The target is a BFN domain-containing protein from a Spirochaetales bacterium, and the binder is a 78-residue minibinder with three helices.

Target sequence: MAEDWTEVEPRGVVIDPMTGDPAVLLEDPRHTSIIAVPADPSTATAIISELEGIQRDPSHTLLYRFFIRHGVRVTRLELSVSRDREVVANIIYSFAGEVCVMDVRPVDGLIVAIQTNAPILAAGALIHSRISTASPRVLDGRDLLILSRTHDRR

Starting binder sequence: SSLREKVSGPLRLFKDNLYNIDIFAQINGESVEEEYEKNLERFVEKLREQSDDEEEIEELVEEFKEMYEEVKEEIEEQ

Backbone model:
């Protein structure tokens, strides 16, 4: 069955009141569609740092440098939903003249897409139509310490 | 030294969540009321981590409830 794909961009990180867990919020450029990708606090911190331009995540930057050195070009990230209603992610890339696909954790795919400026496409099954015209309130660099404290080992 | 000072960072987080309640209700398939109640429960839990003073906690909880009414008015003006 053909998938409907919508290009989305990371808006920021929010905390889900139902779970208390971070999630990455993405929107289409027209702000009519929204999706949420669950993230752990350390990954959420990395995404905030990437989006705010504070710090590139060292592990993903190493991967990025490996991509560049070996002629791997990331074409896009595809986000979709599994039969179990979980978010799944594929990085589409070219290498040695061939189109390749690599399944990844959604949050790793997001960091790779941000660092490589690759388009992010979301399957229609993930998308929620936006009800409110108000802009979402997302975490920023001031919130990095809060995320660190809430996830210390107990 | 006050409970308010100790939770000033978390308070901003829980206040920001009030602006996102409708989005979370839609994403989670829950009512706005359920999302609000969960946000409030987590805020109270955070207060109890920092204090055993029920009177001080109740004061901040009432202030937080009033804050939600202000957030609703602000959103409606947009």
């Amino acid at each position: 069955m053909a998938e409907d794909w919508t290009e989305v961009e990371p808006r920021g990180v929010v905390i889900d009141p139902m779970t208390g867990d971070p999630a990455v919020l993405l929107e289409d450029p027209r702000h009519t569609s929204i999706i949420a990708v669950p993230a752990d606090p350390s990954t959420a911190t990395a995404i905030i740092s990437e989006l705010e331009g504070i710090q590139r995540d060292p592990s993903h930057t190493l991967l990025y440098r490996f991509f560049i050195r070996h002629g791997v070009r990331v074409t896009r990230l595809e986000l979709s939903v599994s039969r179990d209603r979980e978010v799944v992610a594929n990085i589409i890339y070219s290498f040695a003249g061939e189109v390749c696909v690599m399944d990844v954790r959604p949050v790793d795919g997001l960091i790779v897409a941000i660092q490589t400026n690759a388009p992010i496409l979301a399957a229609g099954a993930l998308i929620h139509s936006r009800i409110s015209t108000a802009s979402p309130r997302v975490l920023d660099g001031r919130d990095l310490l809060i995320l660190s404290r809430t996830h210390d080992r107990r | 030294s006050s409970l308010r000072e100790k939770v000033s960072g978390p308070l901003r987080l829980f206040k920001d969540n009030l602006y996102n309640i409708d989005i979370f209700a839609q994403i989670n398939g829950e009512s706005v009321e359920e999302e609000y109640e969960k946000n409030l429960e987590r805020f109270v839990e955070k207060l109890r981590e920092q204090s055993d003073d029920e009177e001080e906690i109740e004061e901040l909880v009432e202030e937080f409830k009033e804050m939600y009414e202000e957030v609703k008015e602000e959103i409606e003006e947009q």

The site includes a strand and loop running from target V14 to G20, strand residues I34 and A36, a long loop from around H128 to R137, and a helix bearing R142 and D143. The binder lays helix 1 across this surface, with helix 2 beside target P17 and M18.

All structures and outcomes here are computed, and none is measured. Each variant is made from, and compared with, the best design so far, called the reference.

## Variant 1: N20W

The predicted verdict on N20W is greatly reduced binding. In the reference, N20 on binder helix 1 hydrogen-bonds to the backbone of target R137. With tryptophan there, the binder cannot be placed reliably. The large ring probably cannot reproduce the small amide's bond or fit its space. The swap is dropped.

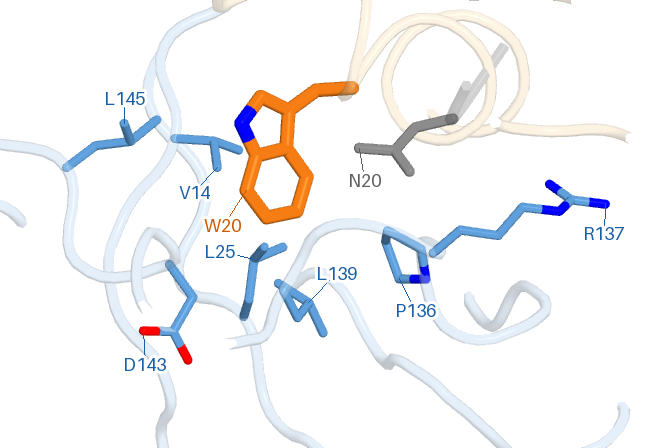
N20W, with the old side chain in gray, the new one in orange and target residues, including V14, P136 and R137, in blue. Throughout, dashed lines are the polar contacts of just the one model drawn; some don't hold up in repeat predictions, and the text doesn't count them.

## Variant 2: N17W and R42Q

The N17W and R42Q variant is predicted to bind the target worse. Binder W17 still touches target P17 and adds a hydrogen bond to the I15 backbone. On helix 2, however, binder R42's bonds to the backbone of target P17, M18 and T19 give way to simple packing against M18. The binder shifts, and its F24 loses target I15, D16 and P17. Either swap could be responsible, and neither is kept.

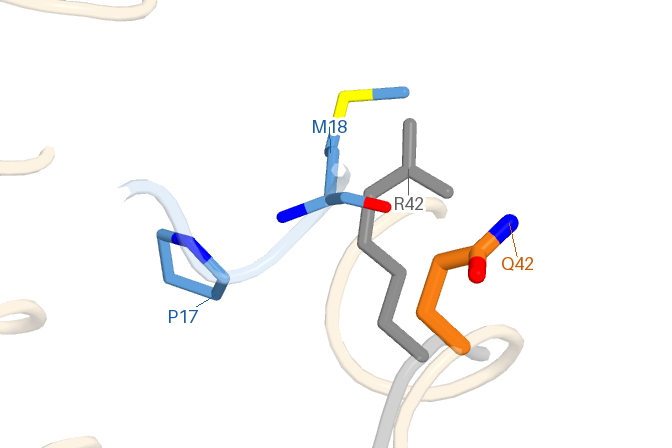
R42Q beside target P17 and M18, with the old binder laid onto the new pose.

## Variant 3: Q26K

The predicted affinity with Q26K trails far behind that of the reference. Binder Q26, on helix 1, lies against target H128 and I131 and hydrogen-bonds to the S129 backbone. The lysine variant has no dependable placement, so its contacts are unknown, but a positive charge may be unwelcome near target R130. The reference stands.

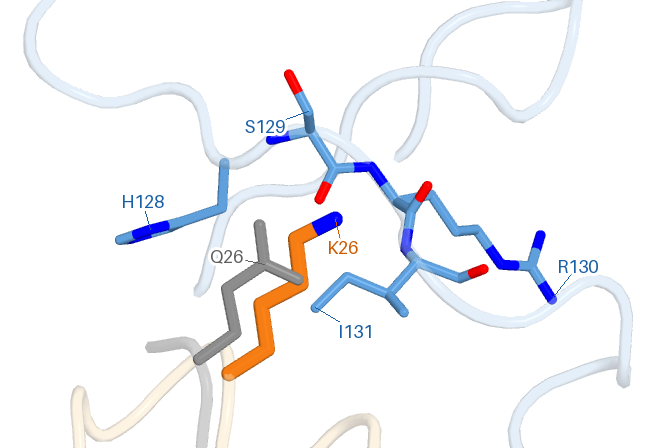
Q26K near target H128, S129, R130 and I131, with the variant laid onto the earlier pose.

## Variant 4: Q26I

The computed verdict on Q26I is improved binding. Isoleucine gives up the backbone bond and nestles against target I34, H128 and R130, suggesting that a compact nonpolar side chain suits this patch. As the binder shifts, its D22 gains a salt bridge to target R130 and its I23 reaches target L25, while some packing on target M18 is lost. This becomes the reference.

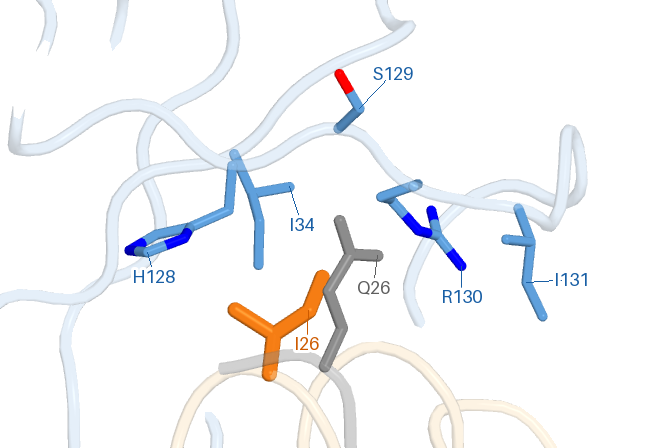
Q26I among target I34, H128, S129, R130 and I131.

## Variant 5: Y19G and I26G

The Y19G and I26G variant is expected to bind the target far worse. Binder Y19 rests against target R137, and binder I26 against target I34, H128 and R130. Glycine removes both side chains, and no trustworthy pose emerges. Lost packing and a floppier helix 1 are both plausible causes. Both swaps are discarded.

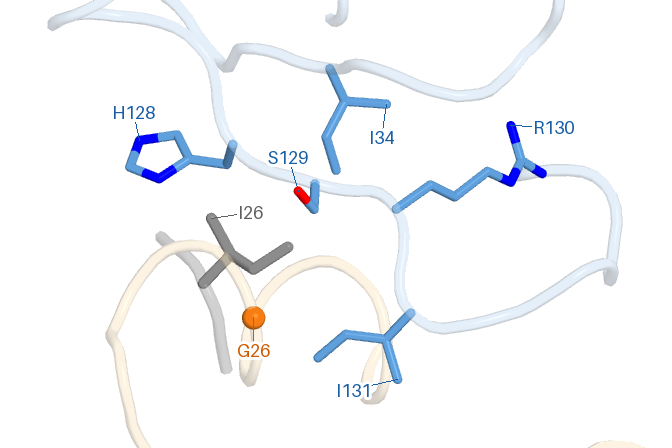
I26G beside target I34, H128 and R130.

## Variant 6: I23L and I27M

The modelled affinity with I23L and I27M falls far below that of the reference. On helix 1, binder L23 keeps target L25, I34 and R130 but loses P136. Binder M27 keeps target A36 and adds H128, while binder I26 loses target I34. Both swaps preserve nonpolar character, so shape seems to matter here, though their effects cannot be separated. Neither is kept.

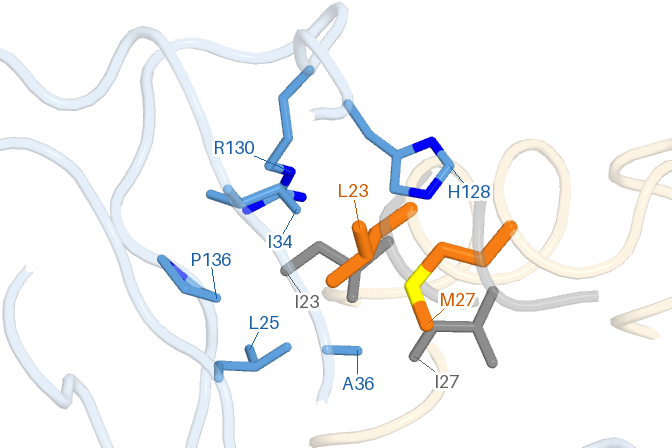
I23L and I27M with target L25, I34, A36, H128, R130 and P136.

## Variant 7: D22E

For D22E, the predicted verdict is improved binding. Binder D22, on helix 1, forms a salt bridge with target R130 and bonds to the backbone of I131 and S132. The longer glutamate trades these for a hydrogen bond to target S132, while binder I23 gains target V14 and loses R130. These contacts do not readily explain the gain. D22E joins Q26I in the reference.

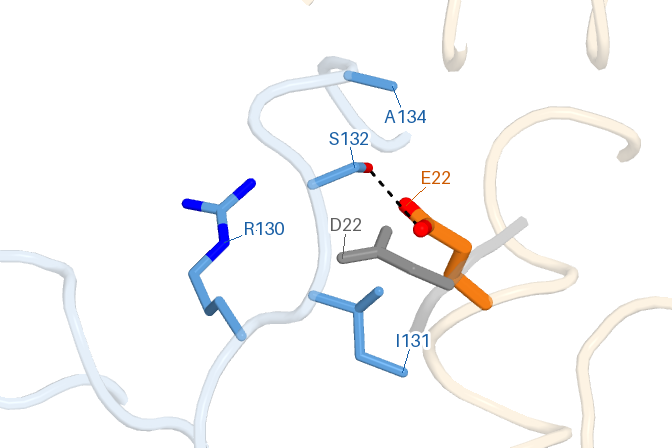
D22E beside target R130, I131, S132 and A134.

## Variant 8: F24M

The F24M variant is predicted to bind the target far worse. Binder F24, on helix 1, covers target V14 through P17 and touches target A23. With methionine, no convincing complex is found. A flexible chain is probably a poor substitute for a broad, rigid ring on this strand. Phenylalanine stays.

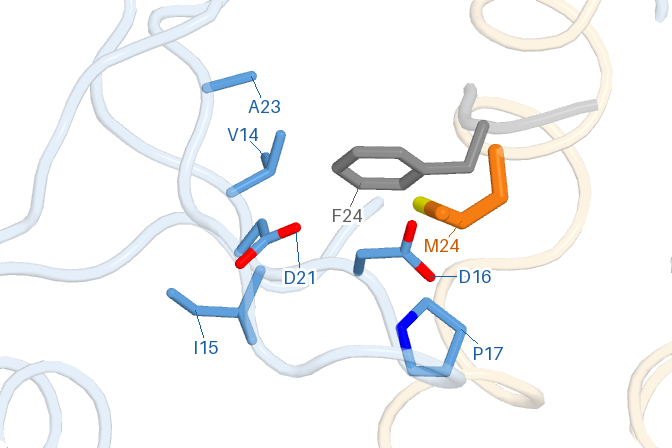
F24M near target V14, I15, D16 and P17, with the variant laid onto the earlier pose.

## Variant 9: E35M and E77Q

The predicted affinity conferred by E35M and E77Q exceeds that of the reference. Binder E35, on helix 2, holds a negative charge close to target D16. Methionine removes that charge and packs against target P17 and M18. The binder shifts, regaining starting contacts that had lapsed: its R12 pairs with target D143, its L13 meets target I15, and its D16 meets target R137.

Position 77, on binder helix 3, has no lasting target contact before or after, so E35M is the likelier cause, though it is not tested alone. Both swaps enter the reference.

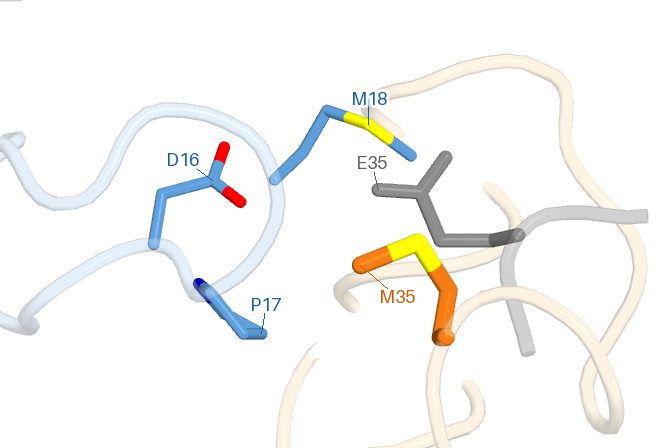
E35M beside target D16, P17 and M18.

## Variant 10: L13F and N39D

The computed verdict on L13F with N39D is greatly reduced binding. On helix 1, binder L13 touches target I15, whereas F13 also reaches target P17, G20 and T150. On helix 2, binder position 39 moves from target P17 to M18 and brings a negative charge near target D16. The shifted binder loses its salt bridges to target D143 and R137, which the added packing apparently cannot offset. Both swaps are dropped.

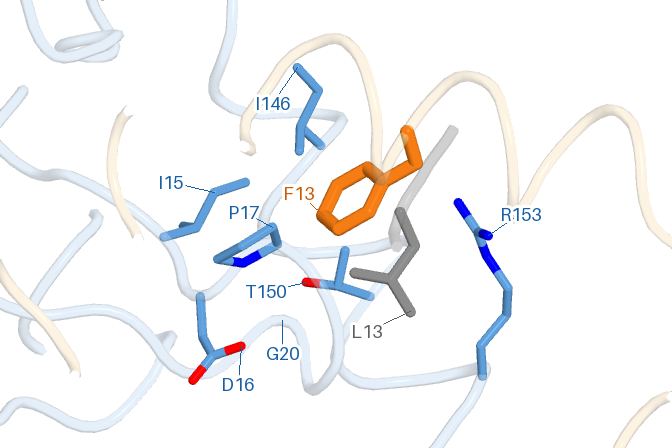
L13F near target I15, P17, G20 and T150, with the old binder laid onto the new pose.

## Variant 11: I23V and N39D

The I23V and N39D variant is expected to bind the target worse. The smaller binder V23 keeps target I34 and gains L25 but loses R130 and P136. Binder D39 again leaves target P17 for M18, close to the like-charged target D16. The pose moves, and binder R12 parts from target D143. Lost packing and repulsion may both contribute, and the reference is unchanged.

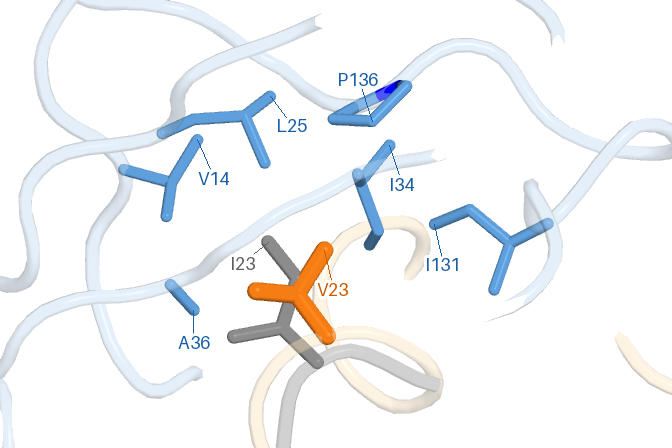
I23V among target L25, I34 and P136, with the old binder laid onto the new pose.

## Variant 12: M35K

The modelled affinity with M35K trails that of the reference. Binder K35 forms a salt bridge with target D16 but gives up methionine's packing against target P17 and M18. The binder shifts, breaking the bridge between its R12 and target D143. Taken with the earlier glutamate, this suggests that nonpolar packing serves position 35 better than either charge. Methionine stays.

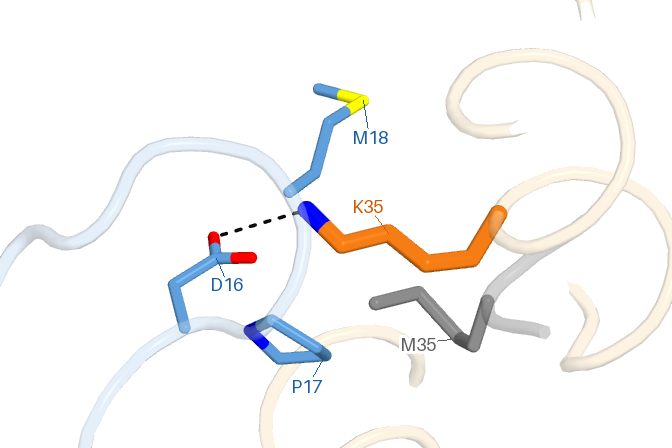
M35K beside target D16, P17 and M18.

## Variant 13: R12M and N39L

The predicted verdict on R12M with N39L is much weaker binding. Binder R12, on helix 1, bridges to target D143 and lies against R142 despite their shared charge, whereas M12 makes no persistent contact. Binder L39 keeps target P17 and adds M18, but the pose changes and binder D16 loses its bridge to target R137. The lost charge pairs are a plausible cause, though neither swap is isolated. Neither is kept.

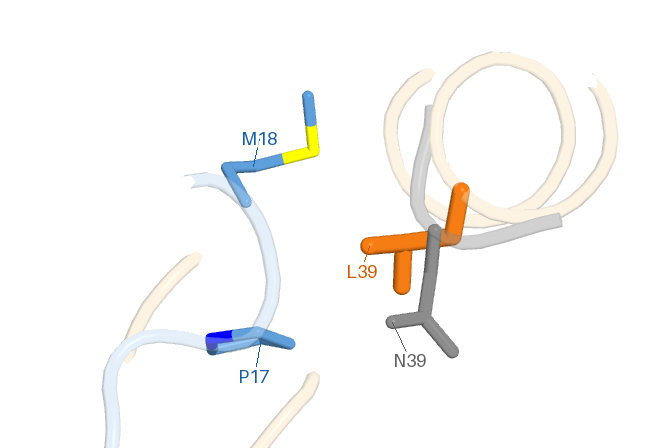
N39L beside target P17 and M18, with the old binder laid onto the new pose.

## Variant 14: N39D

The N39D variant is predicted to bind the target worse. Binder position 39 again exchanges target P17 for M18, and the shift separates binder R12, L13 and D16 from target D143, I15 and R137, respectively. This swap alone is thus enough to disturb helix 1. Repulsion from target D16 may contribute, although that close approach appears only in the paired variants. Asparagine stays.

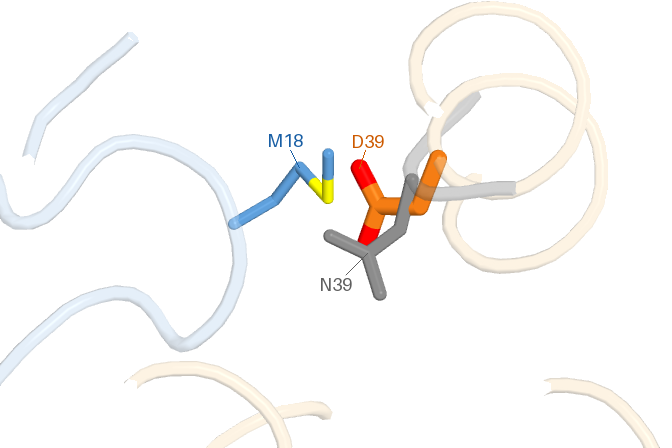
N39D beside target M18, with the old binder laid onto the new pose.

## Variant 15: G9N and I26M

The computed affinity with G9N and I26M falls short of the reference's. Binder position 9, on helix 1, only grazes target I146 with either residue. Binder I26 touches target H128 in the current reference, and M26 adds target R130. The contacts do not account for the decline, and both swaps are set aside.

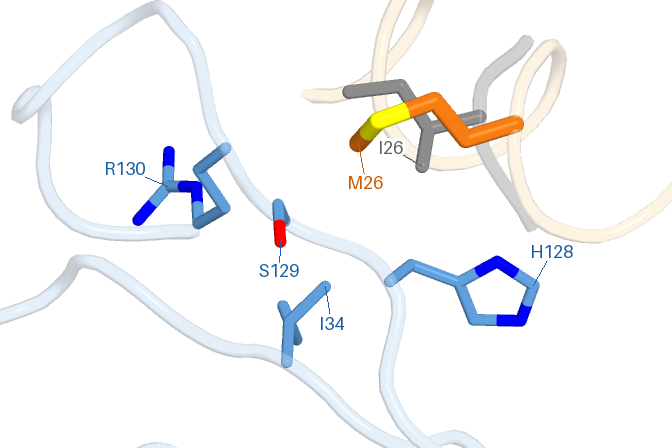
I26M near target I34, H128, S129 and R130.

## Variant 16: L13F

The predicted verdict on L13F alone is greatly reduced binding. Binder F13 keeps leucine's contact with target I15 and adds L139, so lost contacts are not the explanation. The ring may simply be too bulky, which would also fit its poor showing alongside N39D. Leucine stays.

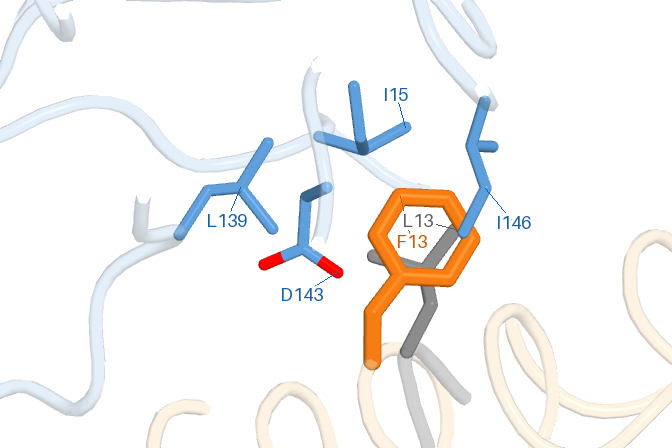
L13F among target I15, L139, D143 and I146.

## What this target wants

The best design is variant 9, which carries D22E, Q26I, E35M and E77Q. It is predicted to bind far better than the starting design, and its interface is modelled with confidence.

Final binder sequence: SSLREKVSGPLRLFKDNLYNIEIFAIINGESVEEMYEKNLERFVEKLREQSDDEEEIEELVEEFKEMYEEVKEEIEQQ

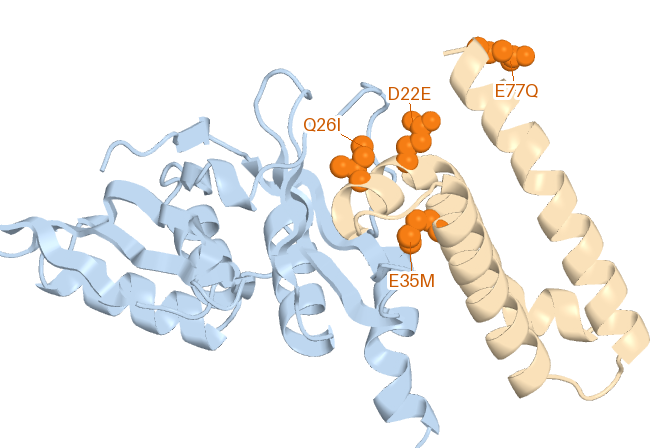
The whole final complex, with the target in pale blue, the binder in pale orange and side chains that differ from the start as orange spheres.

The predictions favor a binder whose helix 1 carries much of the interface. Single swaps support an aromatic F24 over target V14 to P17, a small polar N20 bonding to the target R137 backbone, leucine at 13 against target I15, and isoleucine at 26 beside target H128. Glutamate is preferred to aspartate at binder position 22, for unclear reasons. Paired swaps suggest, less firmly, keeping binder I23 and I27 on the nonpolar patch around target I34 and A36, and binder Y19 against target R137. Salt bridges from binder R12 to target D143 and from binder D16 to target R137 also look worth preserving.

On helix 2, the predictions favor nonpolar M35 and neutral N39 against the target's P17 and M18 loop, probably with binder R42 bonding to that loop's backbone.

They disfavor bulky rings at binder positions 13 and 20, methionine at 24, lysine at 26 or 35, glycines at 19 and 26 together, and negative charge near target D16. Extra packing or a new salt bridge does not guarantee better predicted binding, especially when the binder shifts and loses contacts elsewhere.